Tuning a minibinder against an FxDxF family PEP-CTERM protein

The target, an FxDxF family PEP-CTERM protein from Alphaproteobacteria, has this sequence: MTVHMKATLKASVALAIATCALASGNAQAAEVLTNGSFEAPSIGGGNYTYPGLPYGTVQGYPATLAGWTYAGSALVGATGGNAWYGGSAPAGQDGAQFAALQGTSTLSQVFSTTGGIATLSWLAAGRPSFGCCNGNQSYNVLLNSNLLGTFSTVNGQAFGLNTINLNTLAAGTYTLTFAGLATTDDTAFIDKVSLSAVPEPATWAMMLLGFGLVGAGLRSRRKQSVRVTYA

The starting binder, 85 residues long, is: MEAKAYLNKDDILVVEVDGLAMQLKKMKNGDVSPPFFFPAEDVKEKVKDSKEISPEEAVEKFSKFKFLKELFKHVEIENKIKKLQ

In silico complex, binder last:
């Protein structure tokens, strides 16, 4: 009797823990940003454009373009050479295109998420020496009005990874902003922007256990799957 | 509406139009740099080692930046309209 009851209780707890671990292990990070590598639209190698403005080797794009809102910032082709970098883009870019965060320009995206443990990352490079306009750029990264951090690029810097751990991000709609700080003609190149979120395991565990769960009154009377509706 | 252009020995052009100022650079490969707009009160310092040039010369030397031609054409048209009043 006593050993049987202990084995049954241990098996129930082990099953609940294994279910939590399995649910946690099966939770995948979800990319919540669109076009984070600036691959859409393709503007052609050797080209650049200031979306919403009449400047660039190609023109006529709206300011909000394939998920990103450009305000004084540019979309730049990474191959074929152009005025931003001369013959070759800084090493380590992702894909065929990247953004240029010039002076006090901004680059932003509105996104929605079901929340979770979130990490923001991006590649940044410094504009190379190509006859001018190649000093250091500093910029703020914001989520809505919340300053996440201030970052810098130096002249000629290759694309390098930046990461911000956001910890728990609540479900909702957000605006991610990169805001240049230079009052001079200095630029950071931005590429491969990614925000991933993974649902918190502890929330899943508490919902599944239900303390004594059975919390049977709760589960059996309410079709306890309601708790699963949490993002 | 007045348009002024200044060029230095390093092929850096400054254009000032009606309180707006921009900087362009002619690159060694013949390209023109992306424009940088800056406060017009800073023009005097930026052009201290520059020579004033005609709008025609600025357009010719920086013809790959097509907006420059349209900008000076706009100024010319506006000035002609004012003369007719």
């Amino acid at each position: 009797m006593t050993v049987h009851m202990k084995a049954t209780l241990k098996a129930s707890v082990a099953l609940a823990i294994a279910t939590c671990a399995l649910a946690s292990g099966n939770a995948q990070a979800a990319e919540v940003l669109t076009n984070g590598s600036f691959e859409a639209p393709s503007i052609g190698g050797g080209n650049y454009t200031y979306p919403g403005l009449p400047y660039g080797t190609v023109q006529g794009y709206p300011a909000t373009l394939a998920g990103w809102t450009y305000a004084g910032s540019a979309l730049v082709g990474a191959t074929g050479g152009n005025a931003w970098y001369g013959g070759s883009a800084p090493a380590g870019q992702d894909g065929a295109q990247f953004a240029a965060l010039q002076g006090t320009s901004t680059l932003s995206q509105v996104f929605s998420t079901t929340g979770g443990i979130a990490t923001l990352s991006w590649l940044a490079a410094g504009r190379p020496s190509f006859g001018c306009c190649n000093g250091n750029q500093s910029y703020n990264v914001l989520l809505n009005s919340n300053l996440l951090g201030t970052f810098s690029t130096v002249n000629g810097q290759a694309f390098g990874l930046n990461t911000i751990n956001l910890n728990t991000l609540a479900a909702g709609t957000y605006t991610l902003t990169f805001a240049g700080l230079a009052t001079t003609d200095d630029t950071a190149f931005i590429d491969k922007v990614s925000l991933s979120a993974v649902p918190e395991p502890a929330t899943w565990a508490m919902m599944l256990l239900g303390f004594g769960l059975v919390g049977a009154g709760l589960r059996s009377r309410r079709k306890q799957s309601v708790r699963v509706t949490y993002a | 509406m007045e348009a002024k252009a200044y060029l230095n020995k390093d092929d850096i052009l400054v254009v000032e139009v009606d309180g707006l100022a921009m900087q362009l650079k002619k690159m060694k490969n013949g390209d023109v740099s992306p424009p940088f707009f800056f406060p017009a009160e800073d023009v005097k310092e930026k052009v201290k080692d520059s020579k004033e040039i005609s709008p025609e010369e600025a357009v010719e030397k920086f013809s790959k930046f097509k907006f420059l031609k349209e900008l000076f054409k706009h100024v010319e048209i506006e000035n002609k309209i004012k003369k007719l009043q």

The target site combines strand residues Tyr48, Tyr50 and Gln102 with loops carrying Pro54, Tyr55, Ala83, Trp84, Arg127, Phe130 to Cys133, and Thr183 to Asp185. Every structure and outcome here is computed, with nothing measured. Each design is compared with its parent, the best so far. Substituted residues are the binder's, and the partners they touch are the target's.

Binder loop residue Phe36 rests on Thr184 and Asp185, and Phe37 on Tyr55. What do Phe36Ile and Phe37Tyr do? The design ranks far lower, with no reliable pose. Isoleucine's branching near the backbone or tyrosine's added hydroxyl may fit poorly.

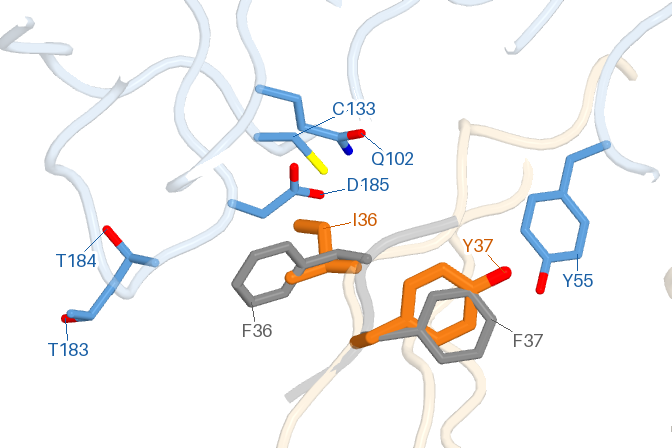
Phe36Ile and Phe37Tyr overlaid on the parent's pose near Tyr55 and Asp185, with old side chains gray, new ones orange and target residues blue. Each close-up shows one of several predicted models, with close polar atoms joined by dashes; only those that persist from model to model count as bonds in the text.

Ser33 grazes Tyr48, Ala83 and Cys132; Pro35 lies against Tyr50 and Tyr55, its backbone hydrogen-bonded to Gln102; helical Phe67 meets Pro54 and Tyr55. How do Ser33Asn, Pro35Ala and Phe67Lys fare? Predicted affinity is much lower, and placement becomes uncertain. Removing two nonpolar rings from around Tyr55 could explain it.

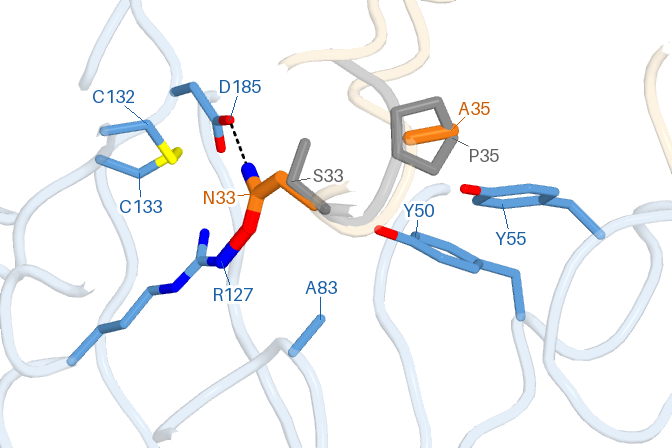
Ser33Asn and Pro35Ala near Tyr50, Tyr55 and Arg127.

What about Lys25Tyr, Pro34Glu and Phe65Leu? In the binder's loops, Lys25 touches Cys132 and hydrogen-bonds to the Gly131 backbone, Pro34 nestles among Tyr48, Tyr50, Ala83 and Trp84, and Phe65 touches Tyr55. By the model, binding is far less likely, and no dependable pose emerges. Glutamate's charge plausibly suits that aromatic pocket badly.

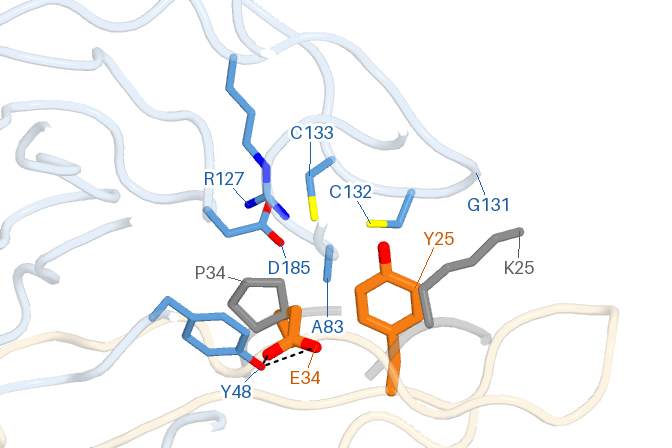
Pro34Glu and Lys25Tyr near Tyr48, Ala83 and Gly131.

Phe36 sits on Thr184 and Asp185, while helical Glu78 has no lasting partner. What follows from Phe36Leu with Glu78Met? The modelled interaction gets stronger, and this becomes the parent. Leu36 contacts Gln102 and Asp185, while Met78 stays clear. Ser33 gains a hydrogen bond to Arg127, the Pro34 backbone gains one to Gln102, and Phe37 reaches Tyr50. Leucine may let the loop settle, though neither substitution is tested alone.

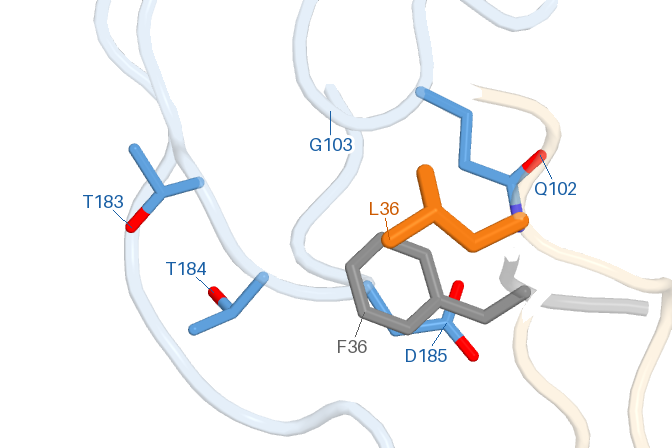
Phe36Leu beside Gln102, Thr184 and Asp185.

Ser33 now bonds to Arg127, and helical Asp42 makes no regular contact. Do Ser33Ala and Asp42Leu matter? The design ranks about level, so the parent stays. Ala33 only brushes Arg127, Cys132 and Cys133, and Leu42 finds no partner. The hydrogen bond seems dispensable here.

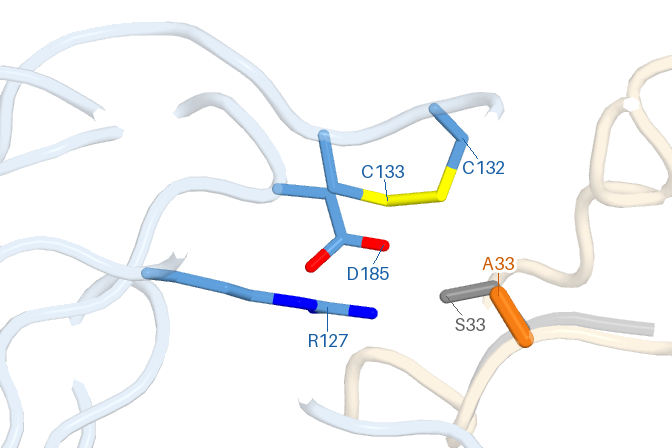
Ser33Ala beside Arg127, Cys132 and Cys133.

Strand residue Leu20 skims Leu53, loop residue Lys26 skims Gly131 and Cys132, and Pro34 fills its aromatic pocket. Where do Leu20Gln, Lys26Phe and Pro34Ile lead? Predicted affinity falls sharply, without a trustworthy pose. Isoleucine is nonpolar, but may not reproduce proline's compact shape and backbone restraint.

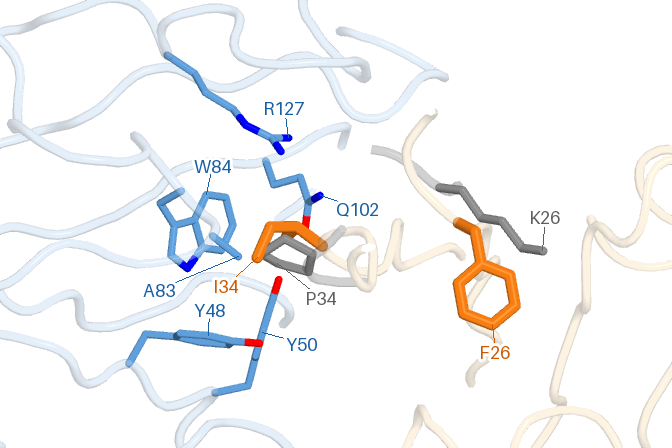
Pro34Ile and Lys26Phe, with Tyr48, Tyr50 and Trp84.

Helical Val43 and Val47 lack steady partners, whereas Phe67 covers Pro54 and Tyr55. What comes of Val43Leu, Val47Ile and Phe67Pro? Predicted affinity is about unchanged. Pro67 keeps Tyr55, Leu20 picks up Pro54, and Met27 and Lys28 gain contacts with Cys132 and Phe130. These may offset the lost hydrogen bonds at Ser33 and Pro34.

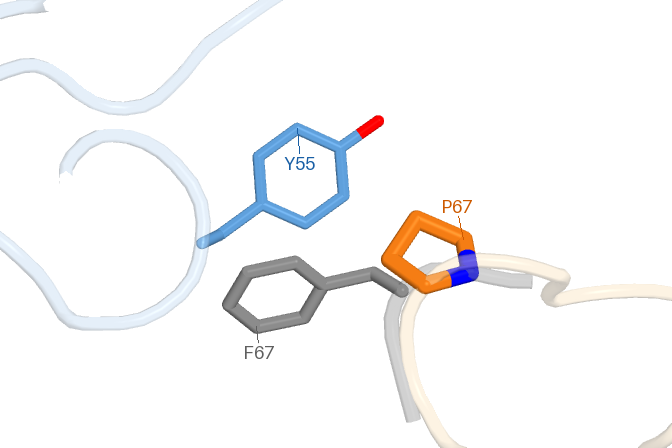
Phe67Pro beside Tyr55, with the parent overlaid on the new pose.

Lys26 lightly touches Gly131 and Cys132, and its loop neighbour Lys28 does likewise with Phe130 and Gly131. How does the model judge Lys26Met with Lys28Gln? The design ranks lower. Met26 makes no lasting contact, while Gln28 settles against Gly131. The contacts explain little, though losing two positive charges might matter.

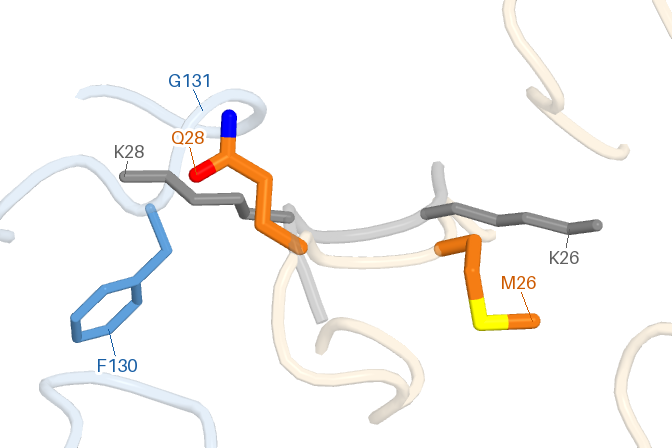
Lys28Gln and Lys26Met near Phe130 and Gly131.

Leu36 lies on Gln102 and Asp185, helical Lys46 hydrogen-bonds to the Thr183 backbone, and Phe67 meets Pro54 and Tyr55. What happens with Leu36Met, Lys46Glu and Phe67Leu? The modelled interaction holds roughly steady. Flexible Met36 keeps both partners, Glu46 loses the bond, and Leu67 touches Tyr55 and Gln59. A new salt bridge from Lys25 to Asp185 may compensate.

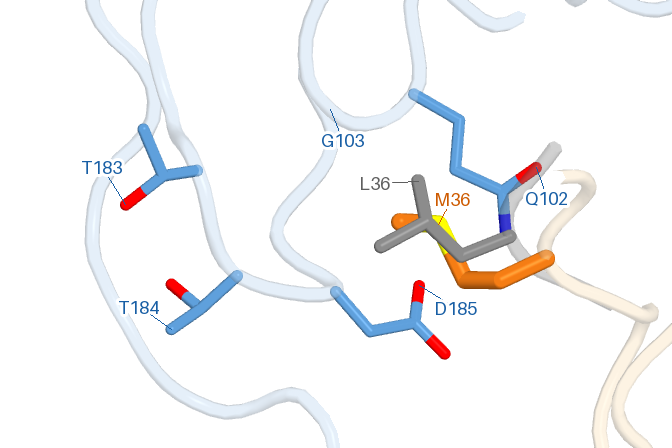
Leu36Met beside Gln102 and Asp185.

And Lys26Glu, Leu36His and Phe67His, which alter the light touch on Gly131 and Cys132 and the packing on Gln102, Asp185, Pro54 and Tyr55? The design ranks far lower and cannot be placed with confidence. Polar histidines may replace greasy side chains poorly, and the charge reversal could contribute.

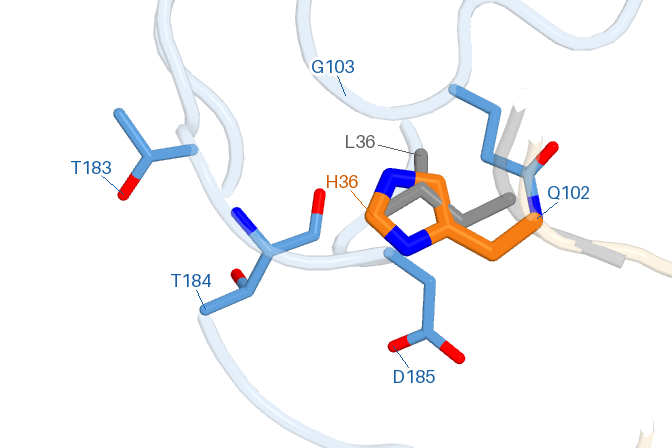
Leu36His beside Gln102, Thr184 and Asp185.

With Pro34 among the target's aromatic rings and Phe65 on Tyr55, what do Pro34Phe and Phe65Leu bring? The modelled interaction is much weaker, with no settled pose. Phenylalanine may overfill the pocket, although Phe65Leu also appeared in an earlier design that lost its pose.

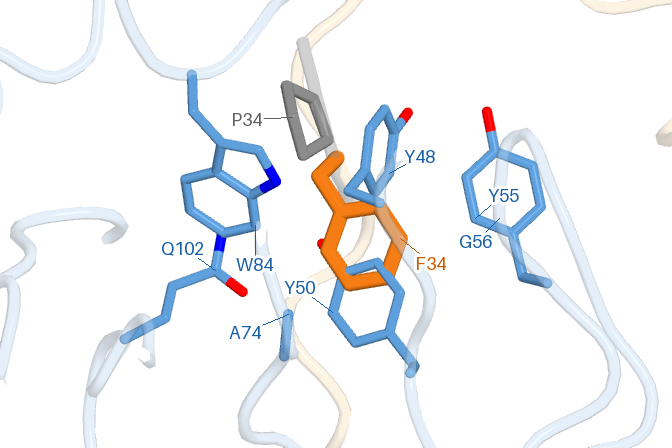
Pro34Phe overlaid on the parent's pose near Tyr48, Tyr50 and Trp84.

Loop residue Met27 contacts Ala83 and Phe130, Leu36 contacts Gln102 and Asp185, and Phe65 contacts Tyr55. How do Met27Gln, Leu36Val and Phe65His compare? Predicted affinity is lower. Gln27 trades Ala83 for Cys132, His65 keeps Tyr55, and Val36 retains only Asp185. The Ser33 and Pro34 hydrogen bonds vanish, perhaps because shorter valine seats the loop less well.

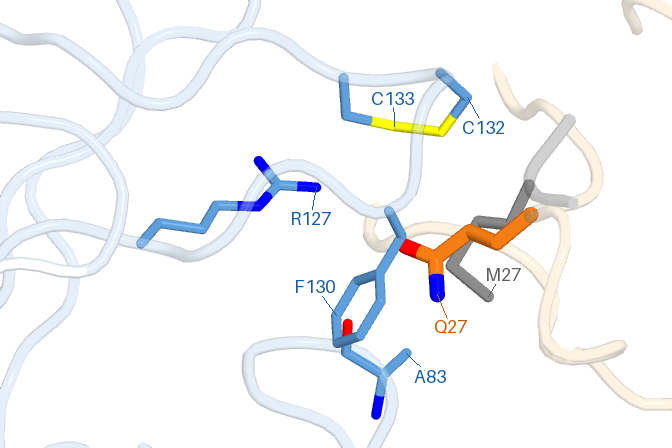
Met27Gln near Ala83, Phe130 and Cys132.

What if Pro34Gly and Phe67Val replace the rings lying against Trp84 and its neighbours and against Pro54 and Tyr55? The model finds binding much less likely and offers no firm pose. Glycine would leave the pocket empty and probably loosen the loop.

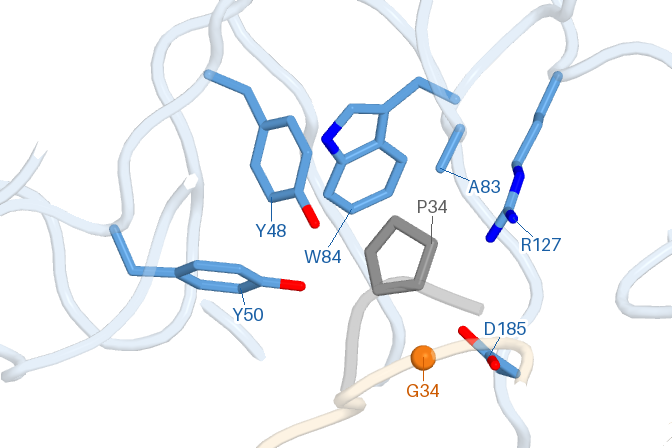
Pro34Gly overlaid on the parent's pose near Tyr48, Tyr50 and Trp84.

Strand residue Ala21 and helical Asp42 and His74 have no consistent target partners. What is the effect of Ala21Ile, Asp42Leu and His74Phe? The design ranks higher and becomes the parent. Leu42 just grazes Thr104, and the other two stay off the target, so contacts hardly explain the gain. Better packing within the binder is one possibility.

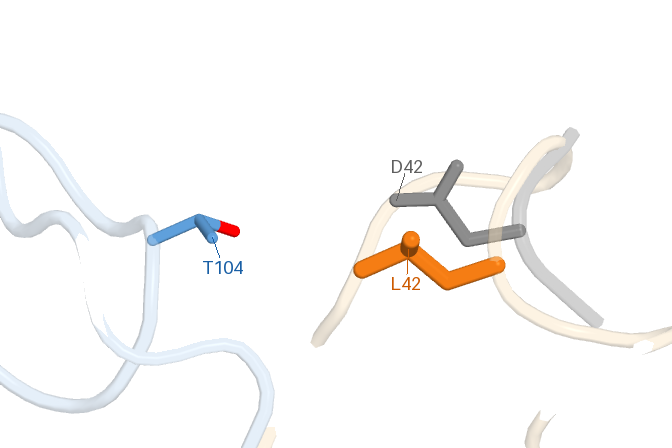
Asp42Leu near Thr104.

In this parent, Leu20 rests on Pro54, Lys28 rests on Gly131, and Ser33 bonds to Arg127. What do Leu20Pro, Lys28Gln and Ser33Ala yield? Predicted affinity drops steeply. Pro20 shifts to Leu53, Gln28 adds a backbone hydrogen bond with Gly131, Ala33 loses the Arg127 bond, and Lys25 leaves Cys133. Proline may disturb the strand.

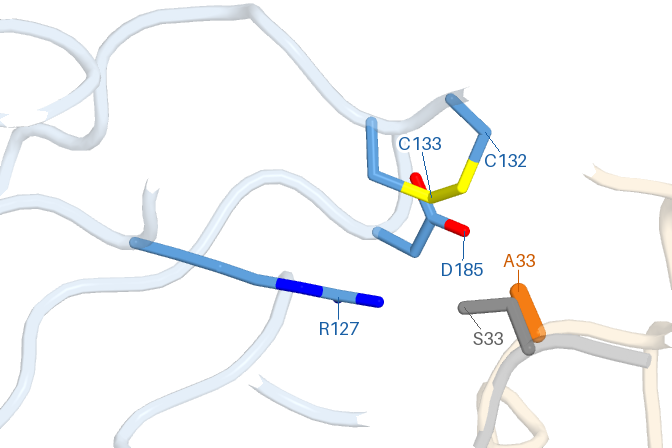
Ser33Ala near Arg127 and Cys133.

How about Leu20Phe with Ser33Ala, again altering the partners of Pro54 and Arg127? The modelled interaction gets much weaker. Phe20 touches both Leu53 and Pro54, but the Arg127 bond goes, Lys25 leaves Cys133 and Met27 leaves Ala83. Since Ser33Ala was tolerated earlier, position 20 is suspect, though serine may matter more in this parent.

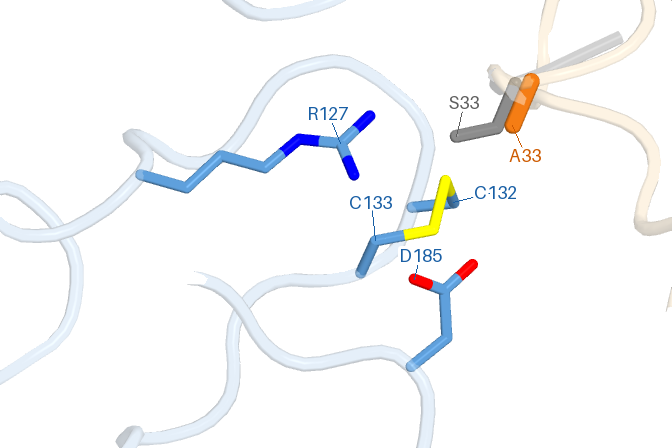
Ser33Ala with Arg127, Cys132 and Asp185.

Met27 touches Ala83 and Phe130, Leu36 touches Gln102 and Asp185, and Pro35 sits on Tyr50 and Tyr55, its backbone bonded to Tyr50 and Gln102. What results from Met27His, Pro35Ile and Leu36Met? The design ranks far lower, its pose unresolved. Met36 was tolerated before, which points toward the lost proline or the polar histidine.

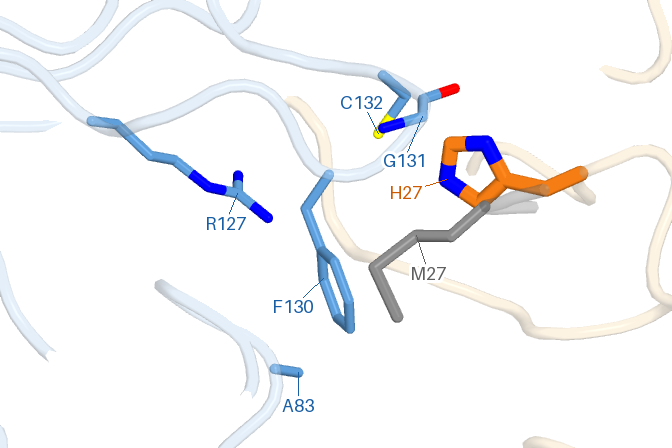
Met27His overlaid on the parent's pose near Ala83 and Phe130.

What of Pro35Arg and Leu42Ile, changing the proline on the two tyrosines and the leucine grazing Thr104? Binding is far less likely by the model, and no credible pose appears. Long, charged arginine probably cannot mimic proline's snug fit.

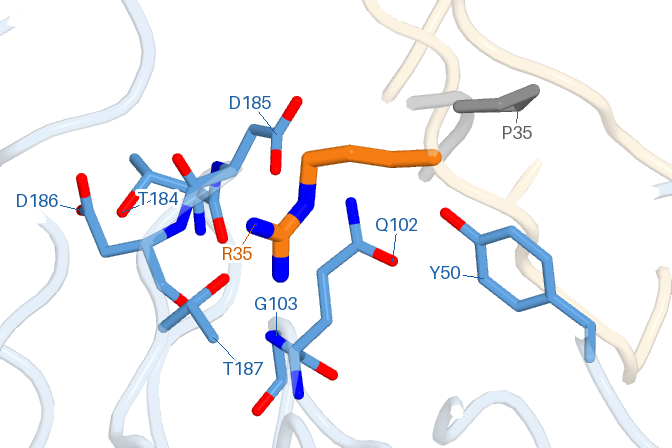
Pro35Arg overlaid on the parent's pose near Tyr50, Gln102 and Asp185.

The best design carries Ala21Ile, Phe36Leu, Asp42Leu, His74Phe and Glu78Met. It ranks far higher than the start, has a confidently predicted interface, and reads: MEAKAYLNKDDILVVEVDGLIMQLKKMKNGDVSPPLFFPAELVKEKVKDSKEISPEEAVEKFSKFKFLKELFKFVEIMNKIKKLQ

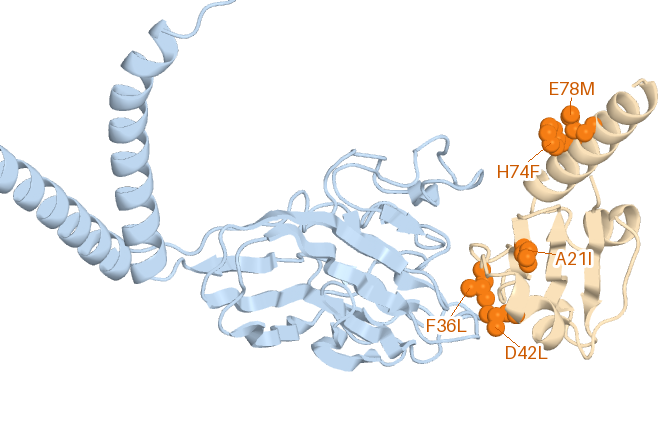
The final complex, with the target pale blue, the binder pale orange and side chains differing from the start as orange spheres.

The predictions favor a binder loop with prolines at 34 and 35, lying against target Tyr48, Tyr50, Tyr55 and Trp84 and offering backbone hydrogen bonds to Gln102. Every design replacing either proline loses its pose, though always alongside other substitutions. At 36 they favor leucine against Gln102 and Asp185, with methionine tolerated; designs with isoleucine, valine or histidine there rank lower.

Around this core, the model prefers nonpolar cover: Phe37 on Tyr50 and Leu53, Phe65 on Tyr55, Leu20 on Pro54 and Met27 on Phe130. Position 67 accepts phenylalanine, leucine or proline. Ser33 and the lysines at 25, 26 and 28 are reasonable to keep, on weaker evidence. The predictions argue against putting charge, bulk or glycine in place of the prolines, and against making the nonpolar contacts polar.